Editing a minibinder against a cupin type-2 domain-containing protein from Alteromonadales

Target sequence: MKISTLLLASSVLSASSFATKASLESQITPAPGMGVFANYNEHITNTPFLLNLDSQPKEQMGPYLSRQYFHGTQSTFVKWVAKKGGKVPLHKHPNEQVTWIISGEAKVFSGGKQYLMKAGDMMVIPANVPHEFHFTQDTVDIDFFAPVRQDWIDGTANYIVQK

Starting minibinder: VLEELKEEVREDLREAIRPLVGMPYPELSDEEIKEYLRSEYPDKVKKLSDEELQELIEFYKDQRKYWIEKFREEYRRRQ

Predicted complex (target, then binder):
């Protein structure tokens, strides 16, 4: 009984301590942007949360682009700050993207067409439709994604700052 | 015209990919690339024969893959 109970508790503690320690005990300390938690799919909550986008870590993506982002429970929100001449090369992803130009100007290729987006414009880029952005002025661009950008959560999109 | 376009494609891809090596780059179809090339270089691409355009599409795919791999390798060496 003691050995079997200890092995069962040890087995639960070993699996619990690895996964539970990462999931449950780390939840004691509130963190900004609950969407950055690796276990968001495991512990989807009905509880609202508050964050400030300008308080999120700023990632410099070479000389022309920076981003700040957070993950909600079912979506991702990013603020891009682009210098004139910045380009996001042709790519696609399984998320629907809604782009909102807050200020500035971008040429956008998507769906076989070119678009000129100015401040106030919003564009829906459906899932898996290729797109390229070329910022023709200094631009602030907010993108919304659904579902969550899982590739950003998994850390597979590590960018470097060029010297 | 074809060789001039190849050089433009090579340089444009290199400059755009270098700061964004961690971005996911799923494979693009020939048709997706063709639509892009026609839109990006309209005056030059319309001068190409169908065979030349297909060669440019293949060159684009090769260069895209090359720059992604090259800059990701450089990034890993700095780790």
């Amino acid at each position: 009984m003691k050995i079997s109970t200890l092995l069962l508790a040890s087995s639960v503690l070993s699996a619990s301590s690895f996964a539970t320690k990462a999931s449950l005990e780390s939840q004691i300390t509130p963190a900004p942007g609950m969407g950055v938690f690796a276990n968001y799919n495991e512990h989807i909550t009905n509880t609202p949360f508050l964050l400030n986008l300008d308080s999120q870590p700023k990632e410099q993506m070479g000389p022309y682009l920076s981003r700040q982002y957070f993950h909600g429970t079912q979506s991702t929100f990013v603020k891009w700050v682009a210098k004139k001449g910045g380009k996001v090369p042709l790519h696609k992803h399984p998320n629907e993207q809604v782009t909102w130009i807050i200020s500035g100007e971008a040429k956008v290729f998507s769906g076989g067409k070119q678009y000129l987006m100015k401040a106030g414009d919003m564009m829906v880029i459906p899932a898996n439709v290729p797109h390229e952005f070329h910022f023709t002025q200094d631009t602030v661009d907010i993108d919304f994604f659904a579902p969550v950008r899982q590739d950003w959560i998994d850390g597979t999109a590590n960018y470097i700052v060029q010297k | 015209v074809l060789e001039e376009l190849k050089e433009e494609v090579r340089e444009d891809l290199r400059e755009a990919i270098r700061p964004l090596v961690g971005m996911p780059y799923p494979e693009l179809s020939d048709e997706e690339i063709k639509e892009y090339l026609r839109s990006e270089y309209p005056d030059k691409v319309k001068k190409l024969s169908d065979e030349e355009l297909q060669e440019l599409i293949e060159f684009y795919k090769d260069q895209r893959k090359y720059w992604i791999e090259k800059f990701r390798e450089e990034y890993r060496r700095r780790q």

All structures and changes in binding described here were computed, and none was measured.

1. The first round made G22S/L28F in the binder. G22 only grazed the target's T156, A157 and Y159, while L28, in the loop after helix 1, rested against target L90, K92 and P130. The pair was predicted to diminish binding and was dropped. No reliable pose emerged. A phenyl ring may have been too bulky for the leucine's niche, though the serine could also have contributed.

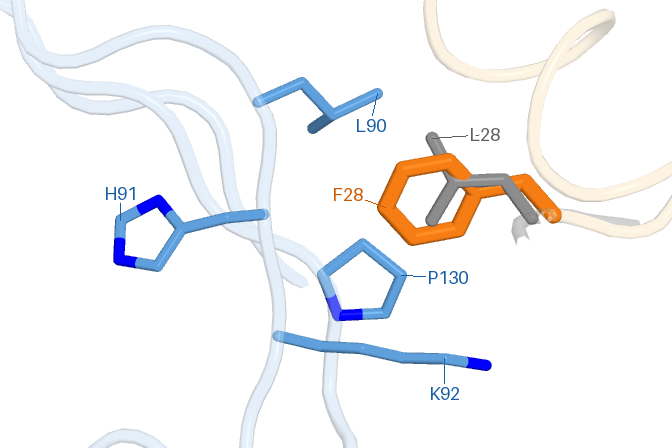
L28F beside target L90, H91, K92 and P130, with the old side chain in gray, the new one in orange and the target in blue. Dashes in these pictures mark polar contacts in a single prediction; the description keeps to bonds found in a majority of the models.

2. I17L/L28V changed two aliphatic binder residues: I17 in helix 1, which lay against target P89, and again L28. Predicted affinity decreased sharply, and the starting design remained the current lead. The binder could not be placed with confidence. Although both edits preserved hydrophobicity, they moved a branch point, suggesting that shape mattered at one or both sites.

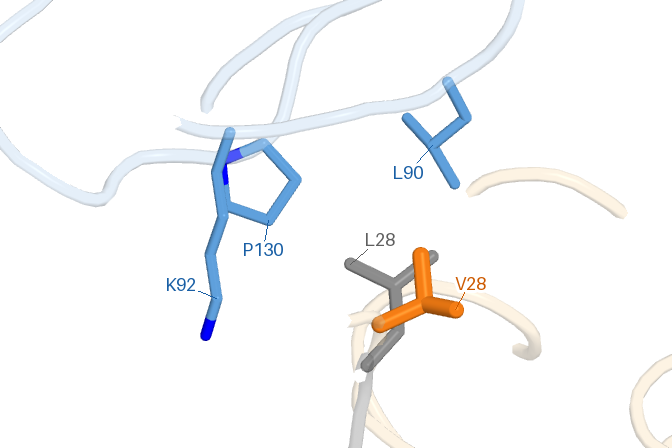
L28V, overlaid on the earlier pose, with target L90, K92 and P130.

3. Y25L/R78I replaced a binder loop tyrosine that leaned on target P89 and a helix 4 arginine that brushed target V161. This came out far behind in the prediction and was set aside. With no dependable pose to inspect, the cause remained unclear.

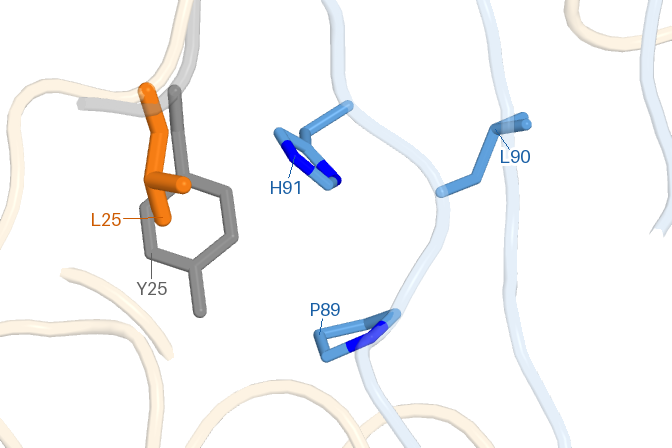
Y25L, overlaid on the earlier pose, with target P89, L90 and H91.

4. Y25S/P26Q altered adjacent residues of the binder loop, where Y25 met target P89 and P26 met target K92. It was predicted to boost binding greatly and became the current lead. Q26 stayed against K92, while S25 found no consistent partner. The pose shifted: binder R18 reached target G62 and binder P19 reached target L65 and P89, as binder A16 left P89 and L20 left M61 and L65. Removing a large ring and a rigid proline probably let the loop and helix 1 settle differently.

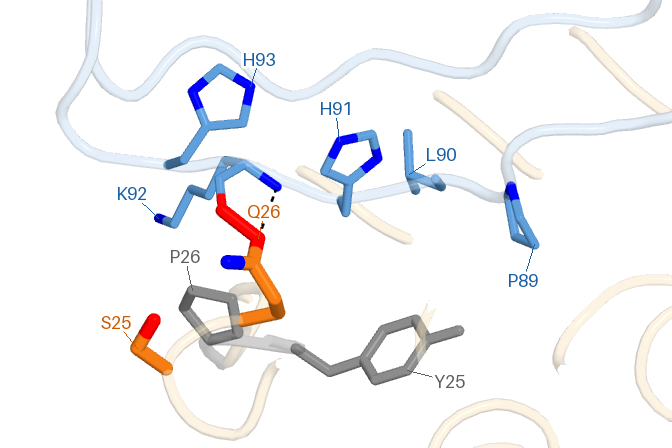
Y25S and P26Q with target P89, L90, H91, K92 and H93.

5. Next came A16V/R64K. Binder A16, in helix 1, touched target K87, and binder R64, in helix 4, hydrogen-bonded to the backbone of target L90. The edits were computed to be strongly unfavorable and were discarded. The pose was too uncertain to read. Valine is a poor helix former, and lysine lacks arginine's reach and spread of hydrogen-bond donors, so either could have been responsible.

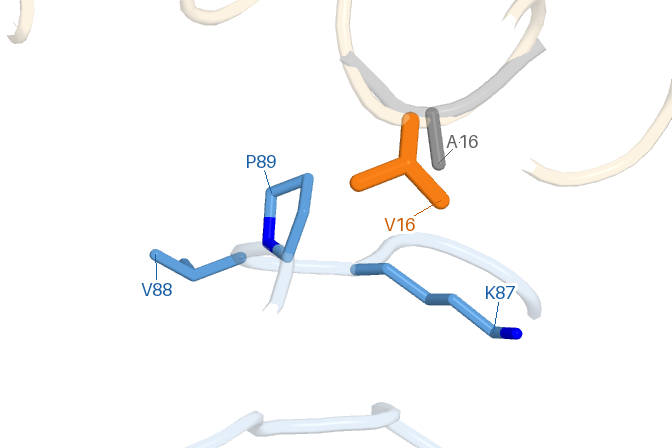
A16V, overlaid on the earlier pose, with target K87, V88 and P89.

6. In P24I/Y36E, the binder's loop proline had no lasting target contact, whereas Y36 in helix 2 lay across target L90, F109 and E132 and hydrogen-bonded to E132. Predicted affinity fell steeply, leaving the current lead in place. No trustworthy complex was obtained. Y36E was the likelier culprit, since it would strip a ring from a hydrophobic patch and put an acid beside E132.

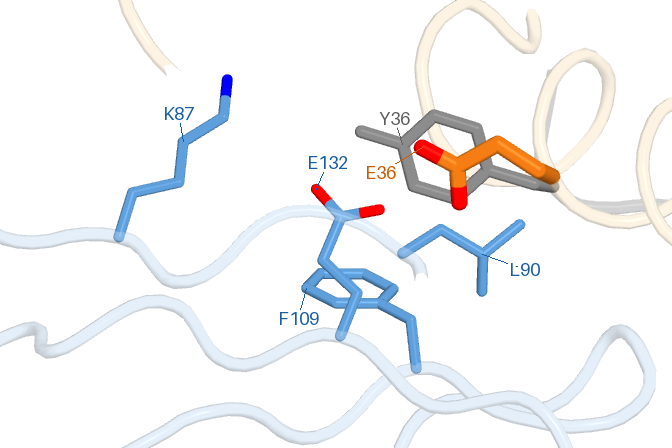
Y36E with target K87, L90, F109 and E132.

7. A16D/P19H edited helix 1, where binder A16 contacted target K87 and binder P19 sat against target M61, L65 and P89. The variant came out far behind in the prediction and was not kept. D16 formed a salt bridge with K87 and touched P89, but also lay near the negative charge of target E132. H19 traded the proline's partners for target Y64. The pose moved, separating binder R18 from target G62 and binder L20 from target H91, and breaking the salt bridge from binder E40 to K87. Repulsion and lost packing plausibly outweighed the new ion pair.

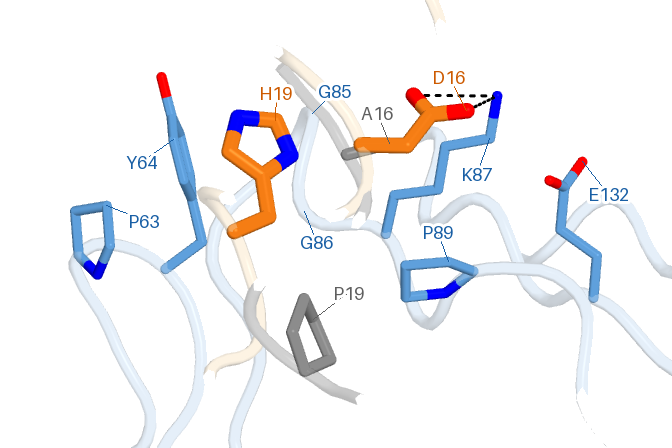
A16D and P19H, with the old binder overlaid on the new pose, near target P63, Y64, K87, P89 and E132.

8. D12F/A16N changed binder D12, which made no regular contact with the target, and A16, a helical turn away beside target K87. The combination was computed to be favorable and took over as the current lead. F12 spread over target K87, P89 and E132, and N16 touched K87 and P89. Binder P19 moved from P89 to target V88, while the E40 salt bridge to K87 and binder R72's contact with target Y159 lapsed. The ring probably buried additional surface, and asparagine offered polarity without another charge near E132.

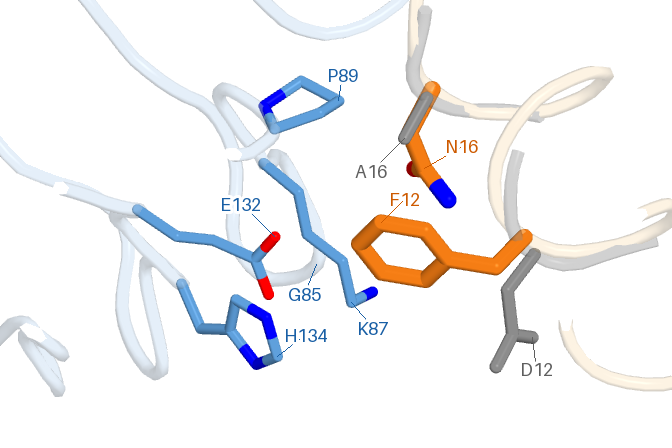
D12F and A16N with target G85, K87, P89, E132 and H134.

9. R18E/G22Y/S39V spanned two binder helices. In helix 1, R18 touched target G62 and G22 had no steady partner; in helix 2, S39 met target F109 and hydrogen-bonded to target Q114. Predicted affinity increased, and this became the current lead. E18 remained at G62. Y22 lay against target E59, M61 and I160, with a backbone hydrogen bond to target R67, and V39 nestled among F109, G112 and Q114. In the binder loop, M23 reached target M61, Q26 reached target P94, and E27 gained a backbone hydrogen bond to target K92, although binder P19 left V88. Broader packing seemed the best explanation, but no single edit could be credited.

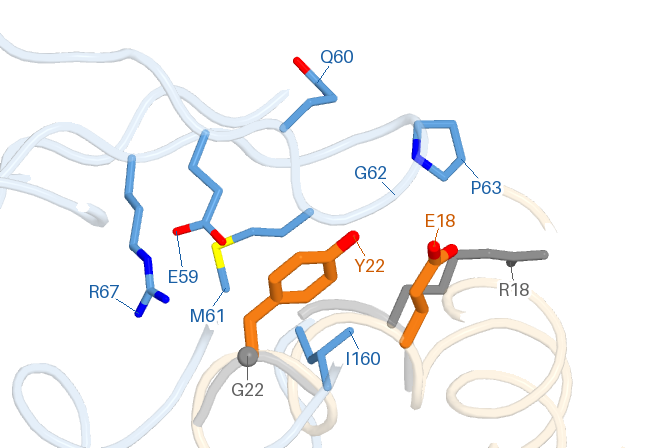
R18E and G22Y with target E59, Q60, M61, G62, P63, R67 and I160.

10. E32M/E40I/R72H replaced three charged binder residues. E32, in helix 2, lay against target K92 and P130 and formed a salt bridge with K92. E40 hydrogen-bonded to target Q114 near the like-charged E132, and R72, in helix 4, was back against target Y159. The set was predicted to diminish binding severely and was dropped. M32 kept the packing without the salt bridge, I40 touched target F109, and H72 only skimmed target I160. Binder E35 gained a hydrogen bond to the target G112 backbone, but the binder's M23, E27 and Y36 lost their links to M61, K92 and F109, respectively. The lost polar bonds probably cost more than relieving the repulsion returned.

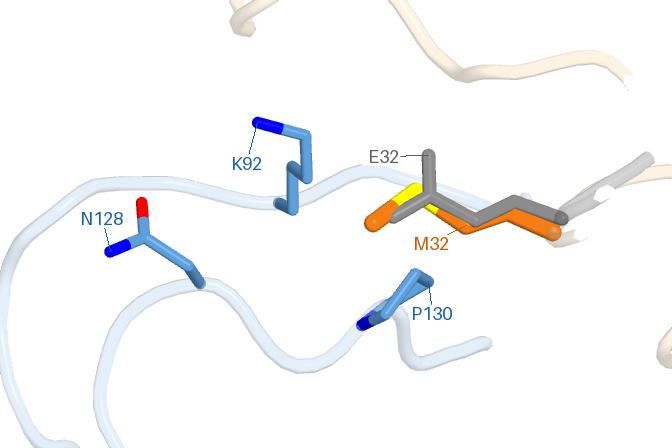
E32M with target K92, N128 and P130.

11. F12N/V39L/R72V altered binder F12, which now covered target K87, P89, E132 and H134; V39, set against target F109, G112 and Q114; and R72, beside target Y159. Predicted affinity decreased, so the current lead stood. N12 scarcely reached K87, V72 made no regular contact, and L39 exchanged Q114 for target K113. Binder Y36 also left F109, and binder E40 lost its bond to Q114. Losing the ring likely hurt, and the longer leucine may have crowded its neighbors.

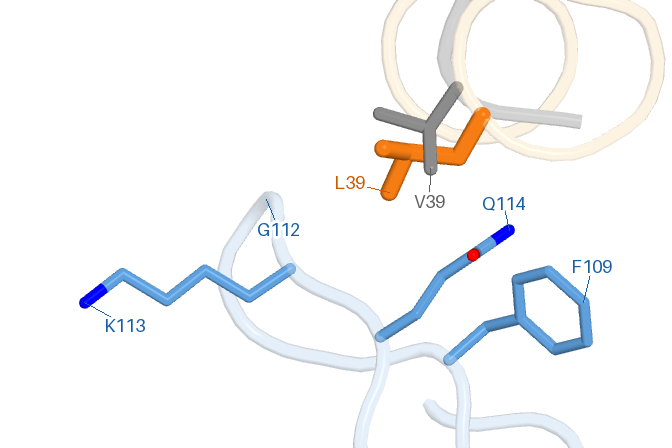
V39L with target F109, G112, K113 and Q114.

12. L28V/Y36W changed two binder residues that shared target L90. L28 also met target H91, K92 and P130, and Y36 met target F109 and hydrogen-bonded to E132. The result was computed to be highly unfavorable and was not carried forward. No convincing pose was found. Valine may have underfilled its site, while tryptophan added bulk and removed the hydroxyl.

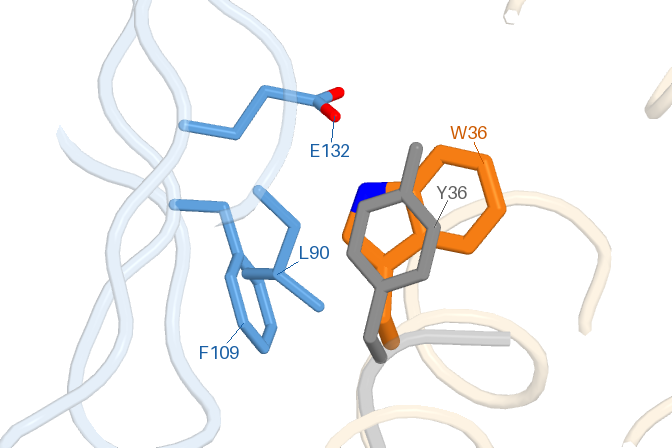
Y36W, overlaid on the earlier pose, with target L90, F109 and E132.

13. R76M/R77E lay near the binder's C-terminus in helix 4, where R76 brushed target Q162 and R77 had no consistent partner. Predicted binding was essentially unchanged, and the current lead was retained. M76 touched target Y159 and E77 stayed free, suggesting that this edge contributed little.

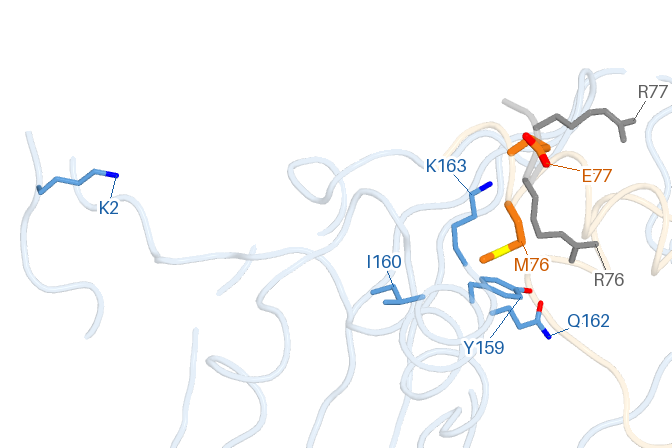
R76M and R77E with target K2, Y159, I160, Q162 and K163.

14. P24K/Q79M replaced binder P24, which grazed target D151, and the terminal Q79, which had no stable contact. The variant came out about level in the prediction and was not adopted. K24 lay against D151 with a backbone hydrogen bond, and M79 met target A157. Binder M23 and Q26 gained hydrogen bonds to target Y159 and H93, respectively, but M23 lost its packing with target M61, W80 and W152. Gains and losses may have canceled.

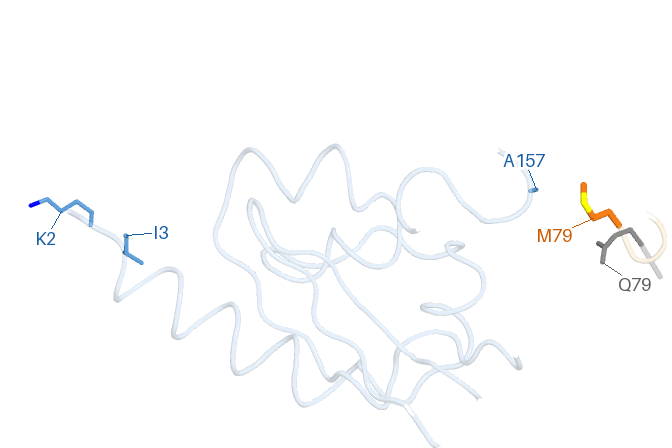
Q79M with target K2, I3 and A157.

15. E35T/Y75L shortened binder E35, in helix 2 against target G112, and Y75, in helix 4 against target I160. The computed effect was neutral, and the current lead stayed. T35 only skimmed target F109 and G112, and L75 hardly reached target Y159, so the original contacts were probably dispensable.

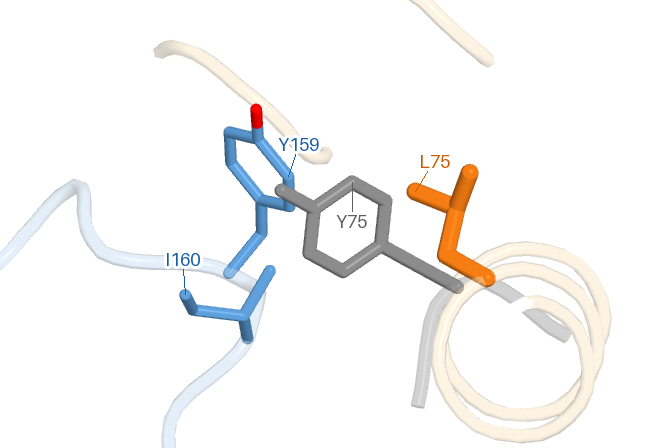
Y75L with target Y159 and I160.

16. S25Y/Q26R revisited the binder loop. S25 now touched target H91 and hydrogen-bonded to the K92 backbone, while Q26 lay along target K92, H93 and P94, bonded to K92 backbone to backbone. The edits were predicted to diminish binding and were discarded. Y25 only brushed H91 and K92. R26 kept the backbone bond and added a hydrogen bond to target N128 but left H93, and binder E27 lost its bond to K92. Consistent with round 4, a small residue at 25 seemed to let the loop lie closer to the target.

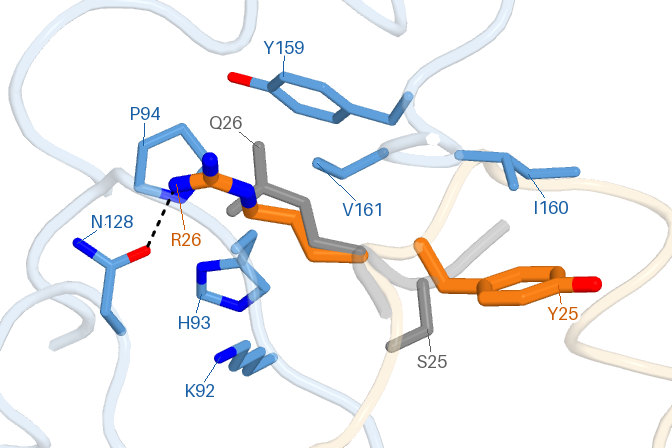
S25Y and Q26R, with the old binder overlaid on the new pose, near target K92, H93, P94 and N128.

The best design overall came from round 9 and carried D12F/A16N/R18E/G22Y/Y25S/P26Q/S39V. It came out far ahead of the start in the prediction, with a confidently modelled interface.

Final minibinder: VLEELKEEVREFLRENIEPLVYMPSQELSDEEIKEYLRVEYPDKVKKLSDEELQELIEFYKDQRKYWIEKFREEYRRRQ

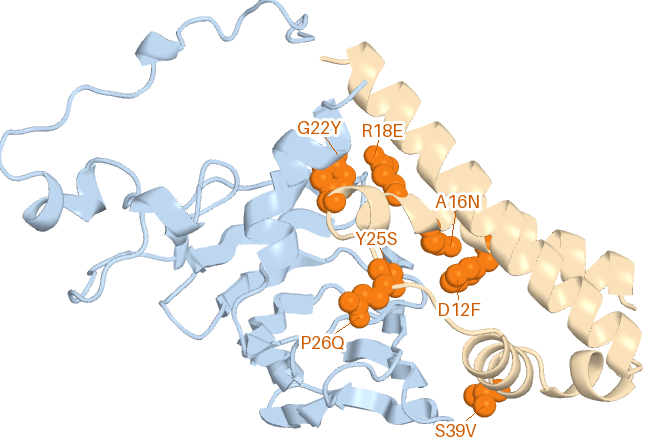
The final complex, with the target in pale blue, the binder in pale orange and the side chains that differ from the start as orange spheres.

The predictions favored a binder that enclosed the target's K87 to P94 stretch, though edits always came in groups, so preferences at single positions remain inferences. On binder helix 1, they favored an aromatic at 12 over target K87, P89 and H134, a neutral polar residue at 16, aliphatic I17 and L20 against target P89, and tyrosine at 22 against target M61 and I160. In the loop, they favored a small polar residue at 25 with glutamine at 26, hydrogen bonding to target K92, and leucine at 28 against target L90 and P130. On helix 2, they favored an acid at 32 for target K92, tyrosine at 36 for target L90, F109 and E132, and a compact hydrophobe at 39 beside F109. Binder R64 supplied a hydrogen bond to the target L90 backbone.

The predictions disfavored every variant that replaced binder L28 or Y36, as well as those that put a larger hydrophobe than serine at 25, added an acid near target E132, or traded the polar bonds of E32 and E40 for hydrophobic contact. Edits at binder position 35 and from 75 to 77 made little predicted difference.